The target was a BlaI/MecI/CopY family transcriptional regulator: MEGTKENDVAHLFKKDLAARRWQAGQFSIRCKGVVPLMKRKKAHQLTNSELILMEILWQADHPLCRPEIISAAVNERGEPLFAVSSFHLLVNELLEKGYIKVTNGTGRGRKHARSYAPTLTRNQHFALQIVQSGNFAPMDIPDIVCSLLQYAKVDDASMVLHKIEEQAEQVTAAY

The starting nanobody, numbered sequentially along its chain, was: EVQLVESGGGVVQPGGSLRLSCVASRITKRINLLAWYRQTPGNQRDWLATITSDGSISYADSVKGRFTVSRDNAKNTVYLQMNSLRPEDTALYYCRDLTFGYWGQGTLVTVSS

A model of the two together, with the target as the first chain:
Amino acid sequence: MEGTKENDVAHLFKKDLAARRWQAGQFSIRCKGVVPLMKRKKAHQLTNSELILMEILWQADHPLCRPEIISAAVNERGEPLFAVSSFHLLVNELLEKGYIKVTNGTGRGRKHARSYAPTLTRNQHFALQIVQSGNFAPMDIPDIVCSLLQYAKVDDASMVLHKIEEQAEQVTAAY
Amino acid sequence: EVQLVESGGGVVQPGGSLRLSCVASRITKRINLLAWYRQTPGNQRDWLATITSDGSISYADSVKGRFTVSRDNAKNTVYLQMNSLRPEDTALYYCRDLTFGYWGQGTLVTVSS
């Protein structure tokens, strides 16, 4: 059997969606705006190498230090996805643009390497890019959501829409 | 086409020790960046530790001092030594290749009180 564990897990997630096993608690989304409206430098111009670094950080789900980032930034032949000598410049650009932040490494003293984490989740980043696009209006959101459902070929659009509605109502209930 | 296989899970008493293994099969290249995670039912996977190909290691605060990561490059294997186990360490433990995003199948650790 050539099926991988990741394919089996993806199948289980589809089965859970179809069986309506999505519990409100698993997708506890706070609609309260806790992210300040930060004007990133118009971040629409991430270079390919900067995007690679962002994808590494988003995939990890925890802060990474330089040796870890460089170890992850290779293709299947072990070749670097960006020049190792460019790491410092890439990180400084992403810090200046507001895409990443420094976190303290584990341990003590000045010898511990910096770790880096994204300032927004991957989903928050893409949502912000849509909102910051030219001519965006909040009334565009329903059409954008419908387009997402179509392009992603969602099997049960009604369930997704119900989860969105449910999470939005929780904000008003926190009165 | 990387397959990661965890092993070494089982039942142990509080204060006990276990050593988990993660072996990469069918890889012509070494594991570059590997992390250990654990998951309890109904929760997201929690990161525990990361090791690079050159041996740099990071630990989550929750396991620092109790868990140790090591690797054997000749066997293309990464180990997680778990000491001073507590009932709250009961979970399904996964290894993950952070370079390509592959997950292992998980190995269950139960710390019975």
């Amino acid at each position: 059997m050539e099926g991988t564990k990741e394919n089996d897990v993806a199948h289980l997630f589809k089965k859970d969606l179809a069986a309506r096993r999505w519990q409100a608690g698993q997708f506890s989304i706070r609609c309260k705006g806790v992210v300040p409206l930060m004007k990133r430098k118009k971040a629409h111009q991430l270079t390919n190498s900067e995007l690679i670094l962002m994808e590494i950080l988003w995939q990890a789900d925890h802060p990474l230090c330089r040796p870890e980032i460089i170890s992850a930034a290779v293709n299947e032949r072990g070749e670097p996805l960006f020049a190792v000598s460019s790491f410092h410049l890439l990180v400084n650009e992403l810090l200046e643009k507001g895409y990443i932040k420094v976190t303290n490494g584990t341990g003590r003293g000045r010898k511990h390497a910096r770790s880096y984490a994204p300032t927004l989740t991957r989903n928050q980043h893409f949502a912000l890019q849509i909102v910051q696009s030219g001519n965006f209006a909040p009334m565009d959101i329903p059409d954008i959501v419908c387009s997402l459902l179509q392009y992603a070929k969602v099997d049960d659009a009604s369930m997704v829409l119900h989860k969105i509605e449910e999470q939005a109502e929780q904000v008003t209930a926190a009165y | 086409e990387v397959q990661l296989v965890e092993s070494g899970g089982g039942v142990v008493q509080p204060g006990g020790s276990l050593r988990l293994s993660c072996v990469a099969s069918r890889i012509t290249k070494r594991i570059n960046l590997l992390a250990w995670y654990r998951q309890t039912p109904g929760n997201q996977r929690d990161w525990l530790a990361t090791i690079t190909s050159d041996g740099s290691i990071s630990y989550a605060d929750s396991v620092k001092g109790r868990f140790t990561v090591s690797r054997d490059n000749a066997k293309n294997t990464v180990y997680l030594q778990m000491n001073s186990l507590r009932p709250e360490d009961t979970a399904l433990y996964y290894c993950r290749d952070l370079t390509f995003g592959y997950w292992g199948q998980g190995t269950l650790v139960t710390v019975s009180s």

All structures and binding outcomes here were predicted, with no laboratory measurements behind them.

## Candidate 1: position 101

With asparagine in place of Gly101, in the binder's CDR3 loop, the modelled interface improved. Glycine, lacking a side chain, had only grazed target Gln59, whereas asparagine rested against it. That added contact may explain the gain, although the binder's overall placement also shifted. This candidate became the running best.

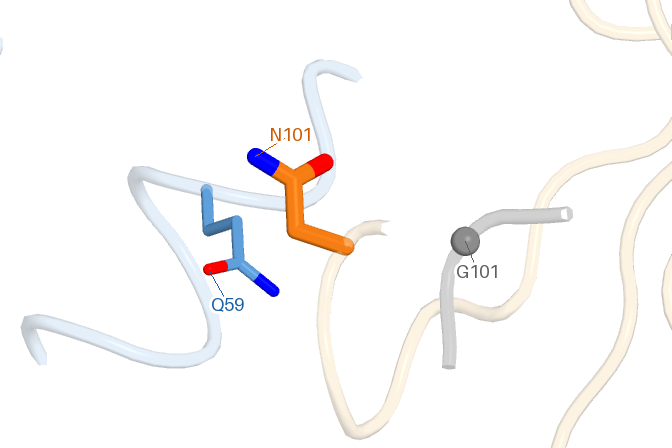
Asparagine (orange) in place of Gly101 (gray), with target Gln59 (blue). Here and below, any dashes link polar atoms that lie close in one sampled model; the discussion ignores those that don't recur across predictions.

## Candidate 2: positions 32, 50, 99 and 100

Arginine in place of Asn32, serine in place of Thr50, tryptophan in place of Thr99 and tyrosine in place of Phe100 together sent computed binding sharply down. Binder Thr50 had hydrogen-bonded to target His62, and Thr99 to the backbone of target Ser71, while Phe100 lay against target Asn75 and Glu76. The variant could not be placed reliably, and no single substitution could be blamed.

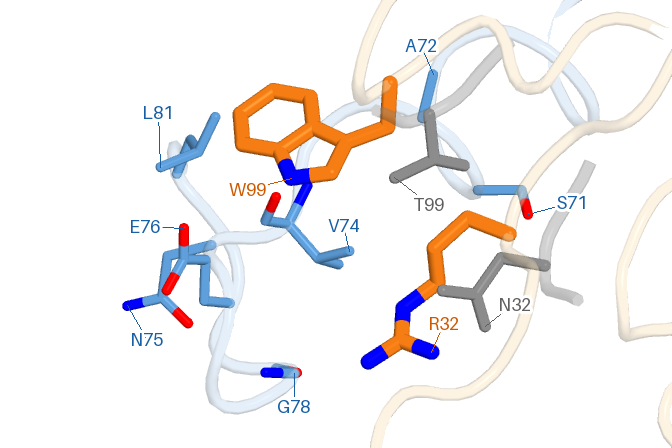
Tryptophan in place of Thr99 and arginine in place of Asn32, with target Ser71, Ala72 and Val74.

## Candidate 3: position 98

Phenylalanine in place of Leu98, in CDR3, made a far poorer predicted binder. Leucine's backbone had hydrogen-bonded to target Gln59, but the variant had no dependable binding orientation. Phenylalanine retains the same backbone groups, so the trouble probably lay in accommodating its larger, rigid ring.

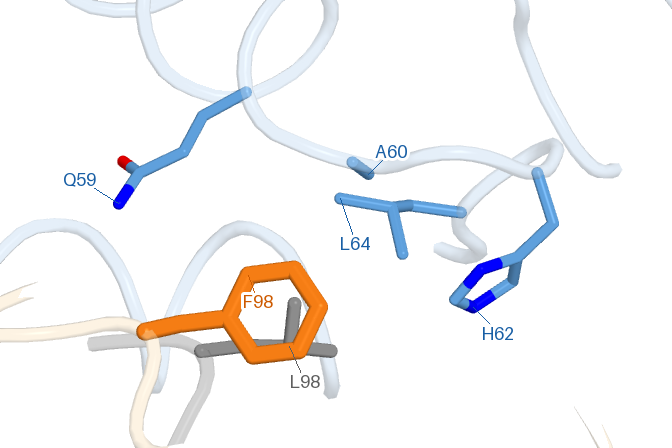
Phenylalanine in place of Leu98, with target Gln59, Ala60, His62 and Leu64.

## Candidate 4: position 98

With arginine in place of Leu98, the candidate ranked far lower. The model again settled on no clear complex. An aromatic and a charged replacement had now fared alike, suggesting that leucine's more compact shape suited the loop's approach to target Gln59.

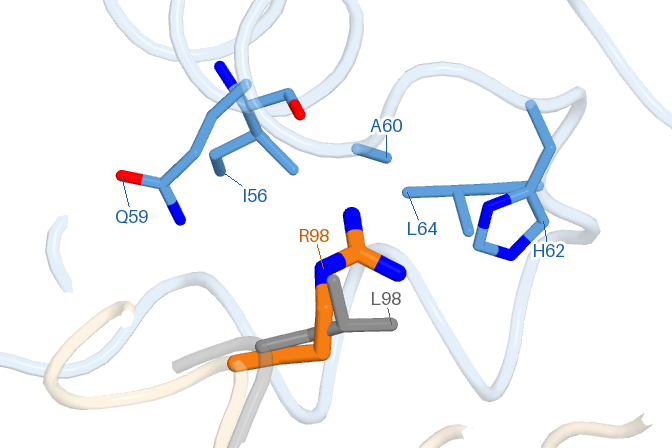
Arginine in place of Leu98, overlaid on the earlier pose, with target Ile56, Gln59 and Ala60.

## Candidate 5: position 99

Computed binding went up with proline in place of Thr99. Threonine's hydrogen bond to the backbone of target Ser71 gave way to one from proline's backbone to target Gln59, while contact with target Ala72 persisted. The binder shifted, and its Leu33 lost contact with target Ser71. Proline restricts backbone rotation, so it may have held CDR3 in a favorable shape. The running best now carried Pro99 and Asn101.

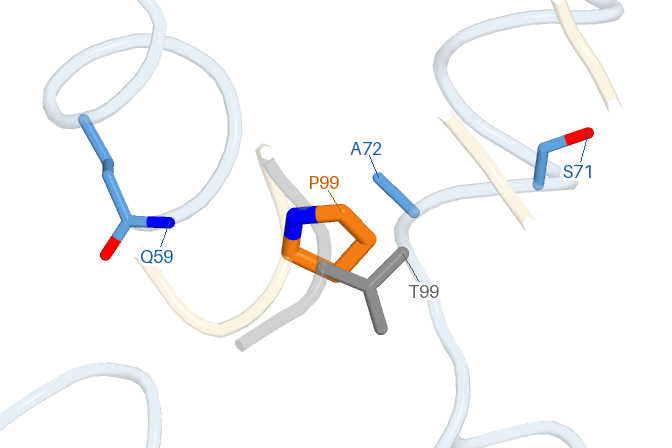
Proline in place of Thr99, with the old binder overlaid on the new pose beside target Gln59, Ser71 and Ala72.

## Candidate 6: positions 33, 50, 58 and 102

Phenylalanine in place of both Leu33 and Thr50, isoleucine in place of Ser58 and serine in place of Tyr102 left the nanobody far less likely to bind, by the model. The first three positions had all met target Glu68, with Ser58 hydrogen-bonding to it and Thr50 to target His62. No trustworthy arrangement emerged. Exchanging small hydroxyl groups for nonpolar bulk around a carboxylate was plausibly costly, though the substitutions were not separated.

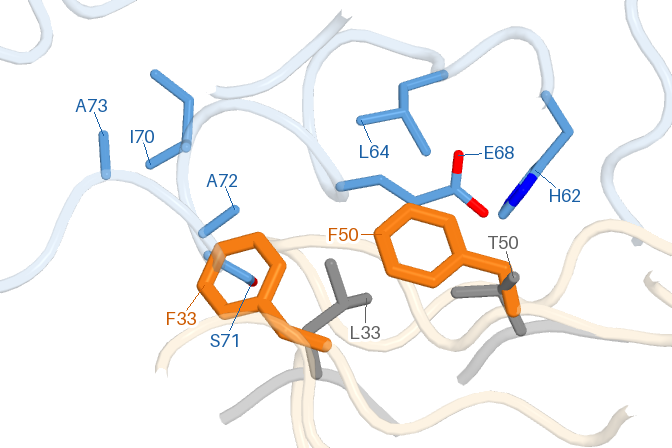
Phenylalanine in place of Leu33 and Thr50, overlaid on the earlier pose, with target His62, Glu68 and Ala72.

## Candidate 7: positions 32 and 99

With tyrosine in place of Asn32 and isoleucine in place of Pro99, the modelled interface deteriorated greatly. Binder Asn32 had rested on target Ser71, and Pro99 had linked target Gln59 and Ala72; the variant's position was uncertain. Either the added ring in CDR1 or the loss of proline's constraint could have been responsible.

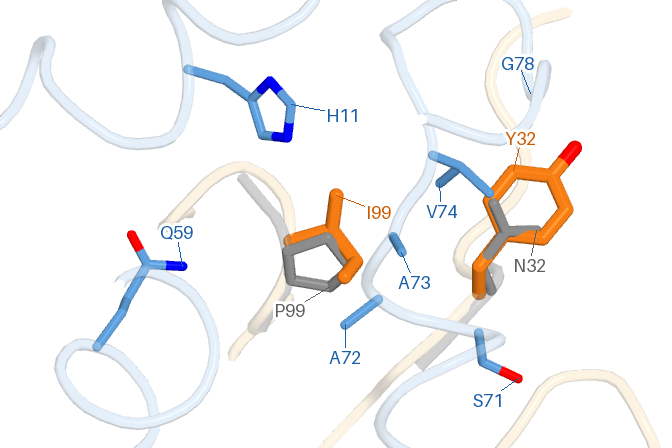
Isoleucine in place of Pro99 and tyrosine in place of Asn32, overlaid on the earlier pose, with target Gln59, Ser71 and Ala72.

## Candidate 8: positions 29, 59, 98 and 99

This candidate combined glutamate in place of Lys29, arginine in place of Tyr59 and phenylalanine in place of both Leu98 and Pro99, and it ranked far lower. Binder Lys29 had hydrogen-bonded to the backbone of target Glu76, so glutamate there may have brought like charges together. Without a credible complex, that remained conjecture, and Phe98 alone had already proved damaging in candidate 3.

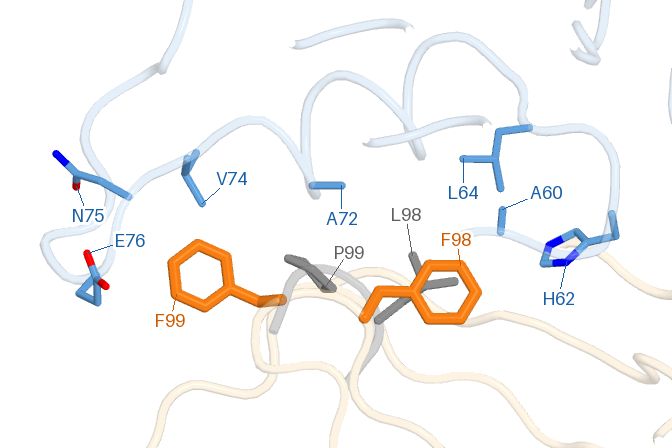
Phenylalanine in place of Leu98 and Pro99, with target Ala60, His62 and Ala72.

## Candidate 9: position 96

Glycine in place of Arg96 drove computed binding far down. This CDR3 arginine had hydrogen-bonded to the backbones of target Gln59 and Ala60 and formed a salt bridge with target Asp61. Without it, the model found no convincing placement. Arginine can donate several hydrogen bonds at once, and glycine probably removed an anchor while also loosening the loop.

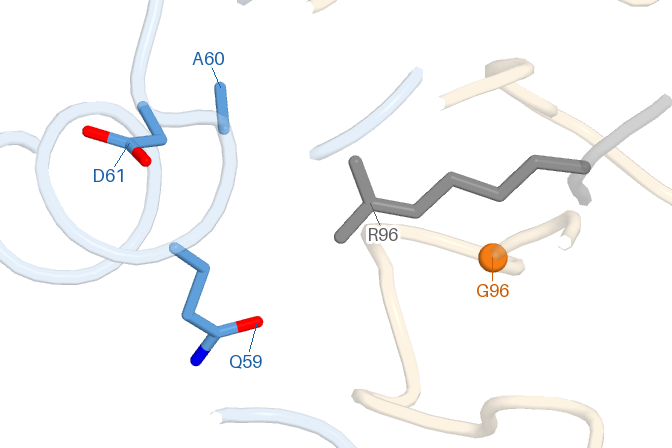
Glycine in place of Arg96, with target Gln59, Ala60 and Asp61.

## Candidate 10: position 100

Histidine in place of Phe100 gave a poorer predicted binder. Phenylalanine had nestled against target His11, Asn75 and Glu76, whereas histidine only brushed target Gln59 and Glu76. Binder Tyr37, in the framework, also lost its hydrogen bond to target Asp61. The smaller, more polar ring apparently covered this patch less well.

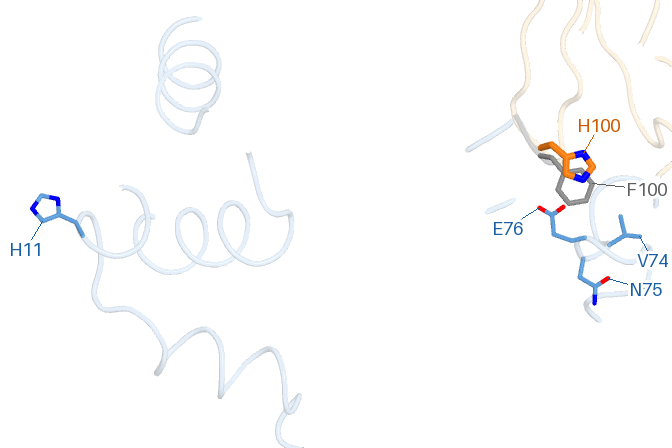
Histidine in place of Phe100, with target His11, Val74, Asn75 and Glu76.

## Candidate 11: position 99

With methionine in place of Pro99, the nanobody was far less likely to bind, by the model. Proline's contacts with target Gln59 and Ala72 gave way to an unresolved interface. As a lone substitution, this supported the idea that a compact, constrained residue served better here than a long, flexible one.

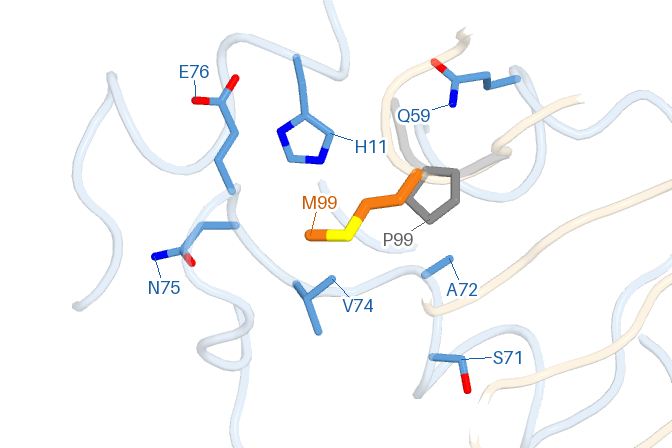
Methionine in place of Pro99, overlaid on the earlier pose, with target Gln59, Ser71 and Ala72.

## Candidate 12: positions 50, 58, 100 and 102

Valine in place of Thr50, leucine in place of Ser58, tyrosine in place of Phe100 and histidine in place of Tyr102 made the modelled interface deteriorate severely. No reliable geometry remained to inspect. Valine resembles threonine in size but lacks its hydroxyl, and leucine has none either. Losing the hydrogen bonds to target His62 and Glu68 was thus a plausible cause, although the two ring substitutions may have contributed.

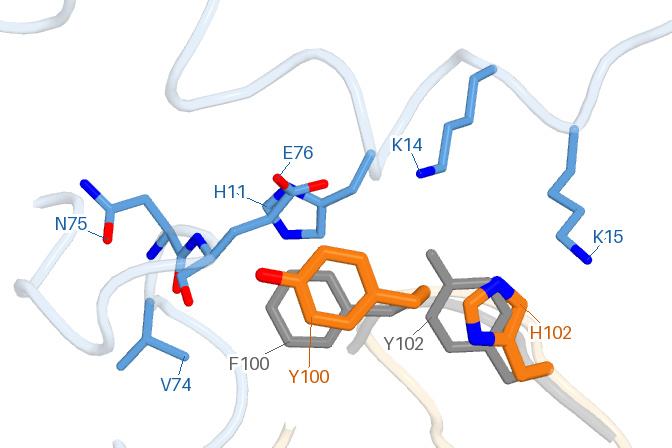
Tyrosine in place of Phe100 and histidine in place of Tyr102, overlaid on the earlier pose, with target His11, Lys14 and Glu76.

## Candidate 13: positions 58 and 102

Computed binding went down steeply with proline in place of Ser58 and arginine in place of Tyr102. Serine had hydrogen-bonded to target Glu68, while tyrosine only skimmed target Lys14. The variant's contacts could not be established. Proline cannot donate serine's bond and may have distorted CDR2, but arginine's share was unknown.

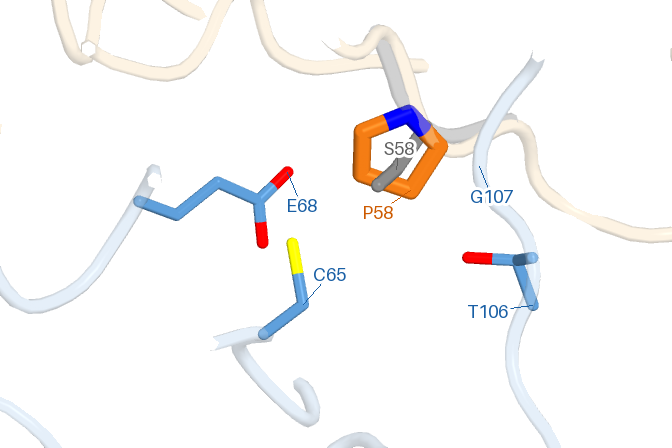
Proline in place of Ser58, overlaid on the earlier pose, with target Cys65, Glu68 and Thr106.

## Candidate 14: positions 100 and 101

Methionine in place of Phe100 and lysine in place of Asn101 produced a much poorer predicted binder. Methionine made no lasting contact, giving up the ring's hold on target His11, Asn75 and Glu76, and lysine scarcely reached target Gln59. As the binder shifted, its Tyr37 lost the bond to target Asp61, and its Thr52 and Ser56 left target Pro67. Changes in CDR3 thus reached as far as CDR2.

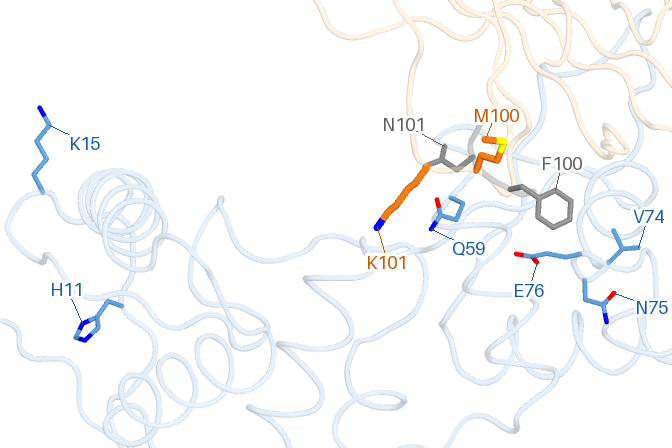
Methionine in place of Phe100 and lysine in place of Asn101, with target His11, Gln59 and Glu76.

## Candidate 15: positions 29 and 53

With arginine in place of Lys29 and leucine in place of Ser53, the candidate ranked higher. Arginine kept lysine's contacts with target Glu76 and added a salt bridge to it, while leucine, like serine, hardly met target Ser71. The binder moved, its Tyr102 gaining a hydrogen bond to target Glu76 and its Arg96 losing the salt bridge to target Asp61. Closer engagement of Glu76 probably helped, though neither substitution was tested alone. Both joined the running best.

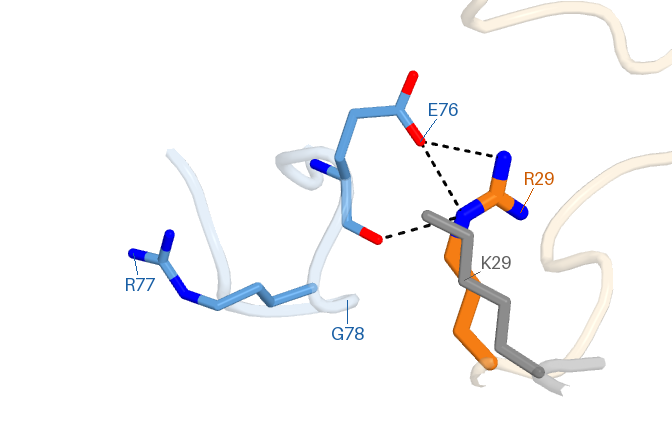
Arginine in place of Lys29, with target Glu76, Arg77 and Gly78.

## Candidate 16: positions 30, 32, 56 and 58

Proline in place of both Arg30 and Asn32, tyrosine in place of Ser56 and threonine in place of Ser58 made a better predicted binder. Binder Pro32 gained a backbone hydrogen bond to target Ser71 and stayed against target Val74. Tyr56 covered target Cys65 as well as Pro67, Thr58 preserved the hydrogen bond to target Glu68, and position 30 still had no stable partner.

Elsewhere, binder Thr28 bonded to the backbone of target Glu76 as Arg29 ceased to. The backbone of binder Leu53 gained a bond to target Ser71, while that of Leu98 lost its bond to target Gln59. A stiffer CDR1 and a broader CDR2 surface may both have contributed, and all four substitutions were carried forward.

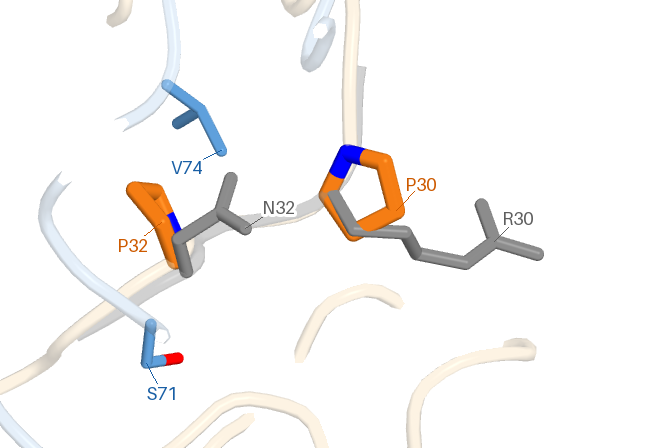
Proline in place of Asn32 and Arg30, with the old binder overlaid on the new pose beside target Ser71 and Val74.

## Candidate 17: position 33

Tyrosine in place of Leu33 sent computed binding far down. Tyrosine kept leucine's contacts with target Glu68 and Ala72, reached Ser71 and hydrogen-bonded to Glu68. Binder Arg29 and Arg96 even regained their lost bond to target Glu76 and salt bridge to Asp61, respectively. However, binder Pro32 and Leu53 lost their backbone bonds to target Ser71, and Thr50 parted from Glu68. The larger ring may have displaced its neighbors, but the contacts alone did not explain so large a drop. Leucine stayed.

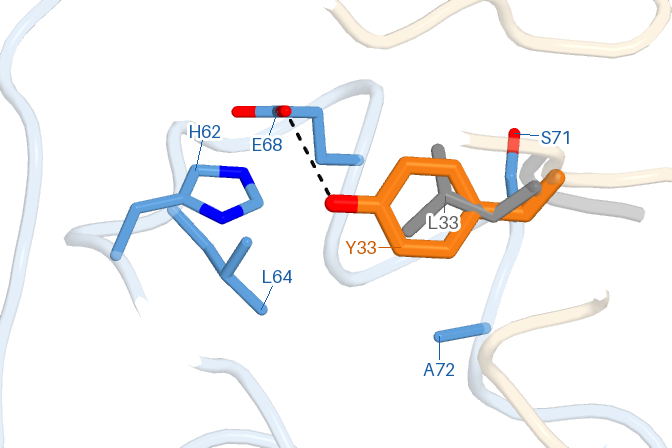
Tyrosine in place of Leu33, with target Glu68, Ser71 and Ala72.

## The overall best and what the predictions favored

Candidate 16 was the overall best, a far better predicted binder than the start, with a confidently modelled interface. It carried Arg29, Pro30, Pro32, Leu53, Tyr56, Thr58, Pro99 and Asn101: EVQLVESGGGVVQPGGSLRLSCVASRITRPIPLLAWYRQTPGNQRDWLATITLDGYITYADSVKGRFTVSRDNAKNTVYLQMNSLRPEDTALYYCRDLPFNYWGQGTLVTVSS

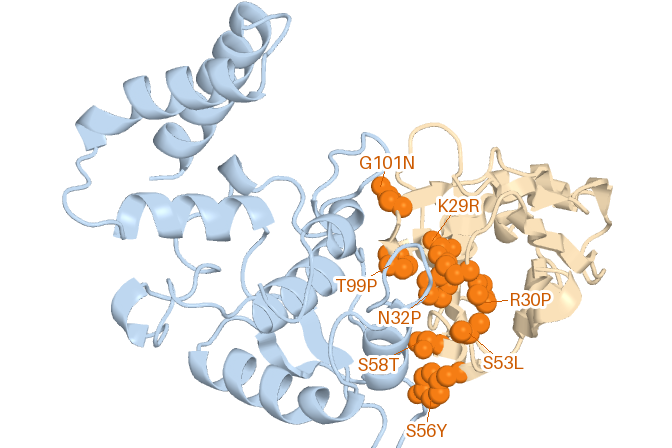
The final complex, with the target pale blue, the binder pale orange and side chains that differ from the start as orange spheres.

In CDR3, the predictions favored Arg96 bonding to the backbone of target Gln59, Leu98 against target Ala60, and a rigid Pro99 against target Ala72. They also favored the nonpolar ring of Phe100 across target His11 and Val74 to Glu76, and Asn101 beside target Gln59. Single substitutions supported each of these choices, as well as Leu33 in CDR1 against target Glu68 and Ala72.

The other preferences rested on combined substitutions and were less certain: a positive side chain at binder position 29 for target Glu76, proline at 32 beside target Ser71, an aromatic ring at 56 over target Cys65 and Pro67, and small hydroxyl-bearing residues at 50 and 58 for target His62 and Glu68.

The predictions argued against larger side chains at binder positions 33, 98 and 99, against giving up Arg96 or Phe100, and, more tentatively, against nonpolar replacements at 50 and 58.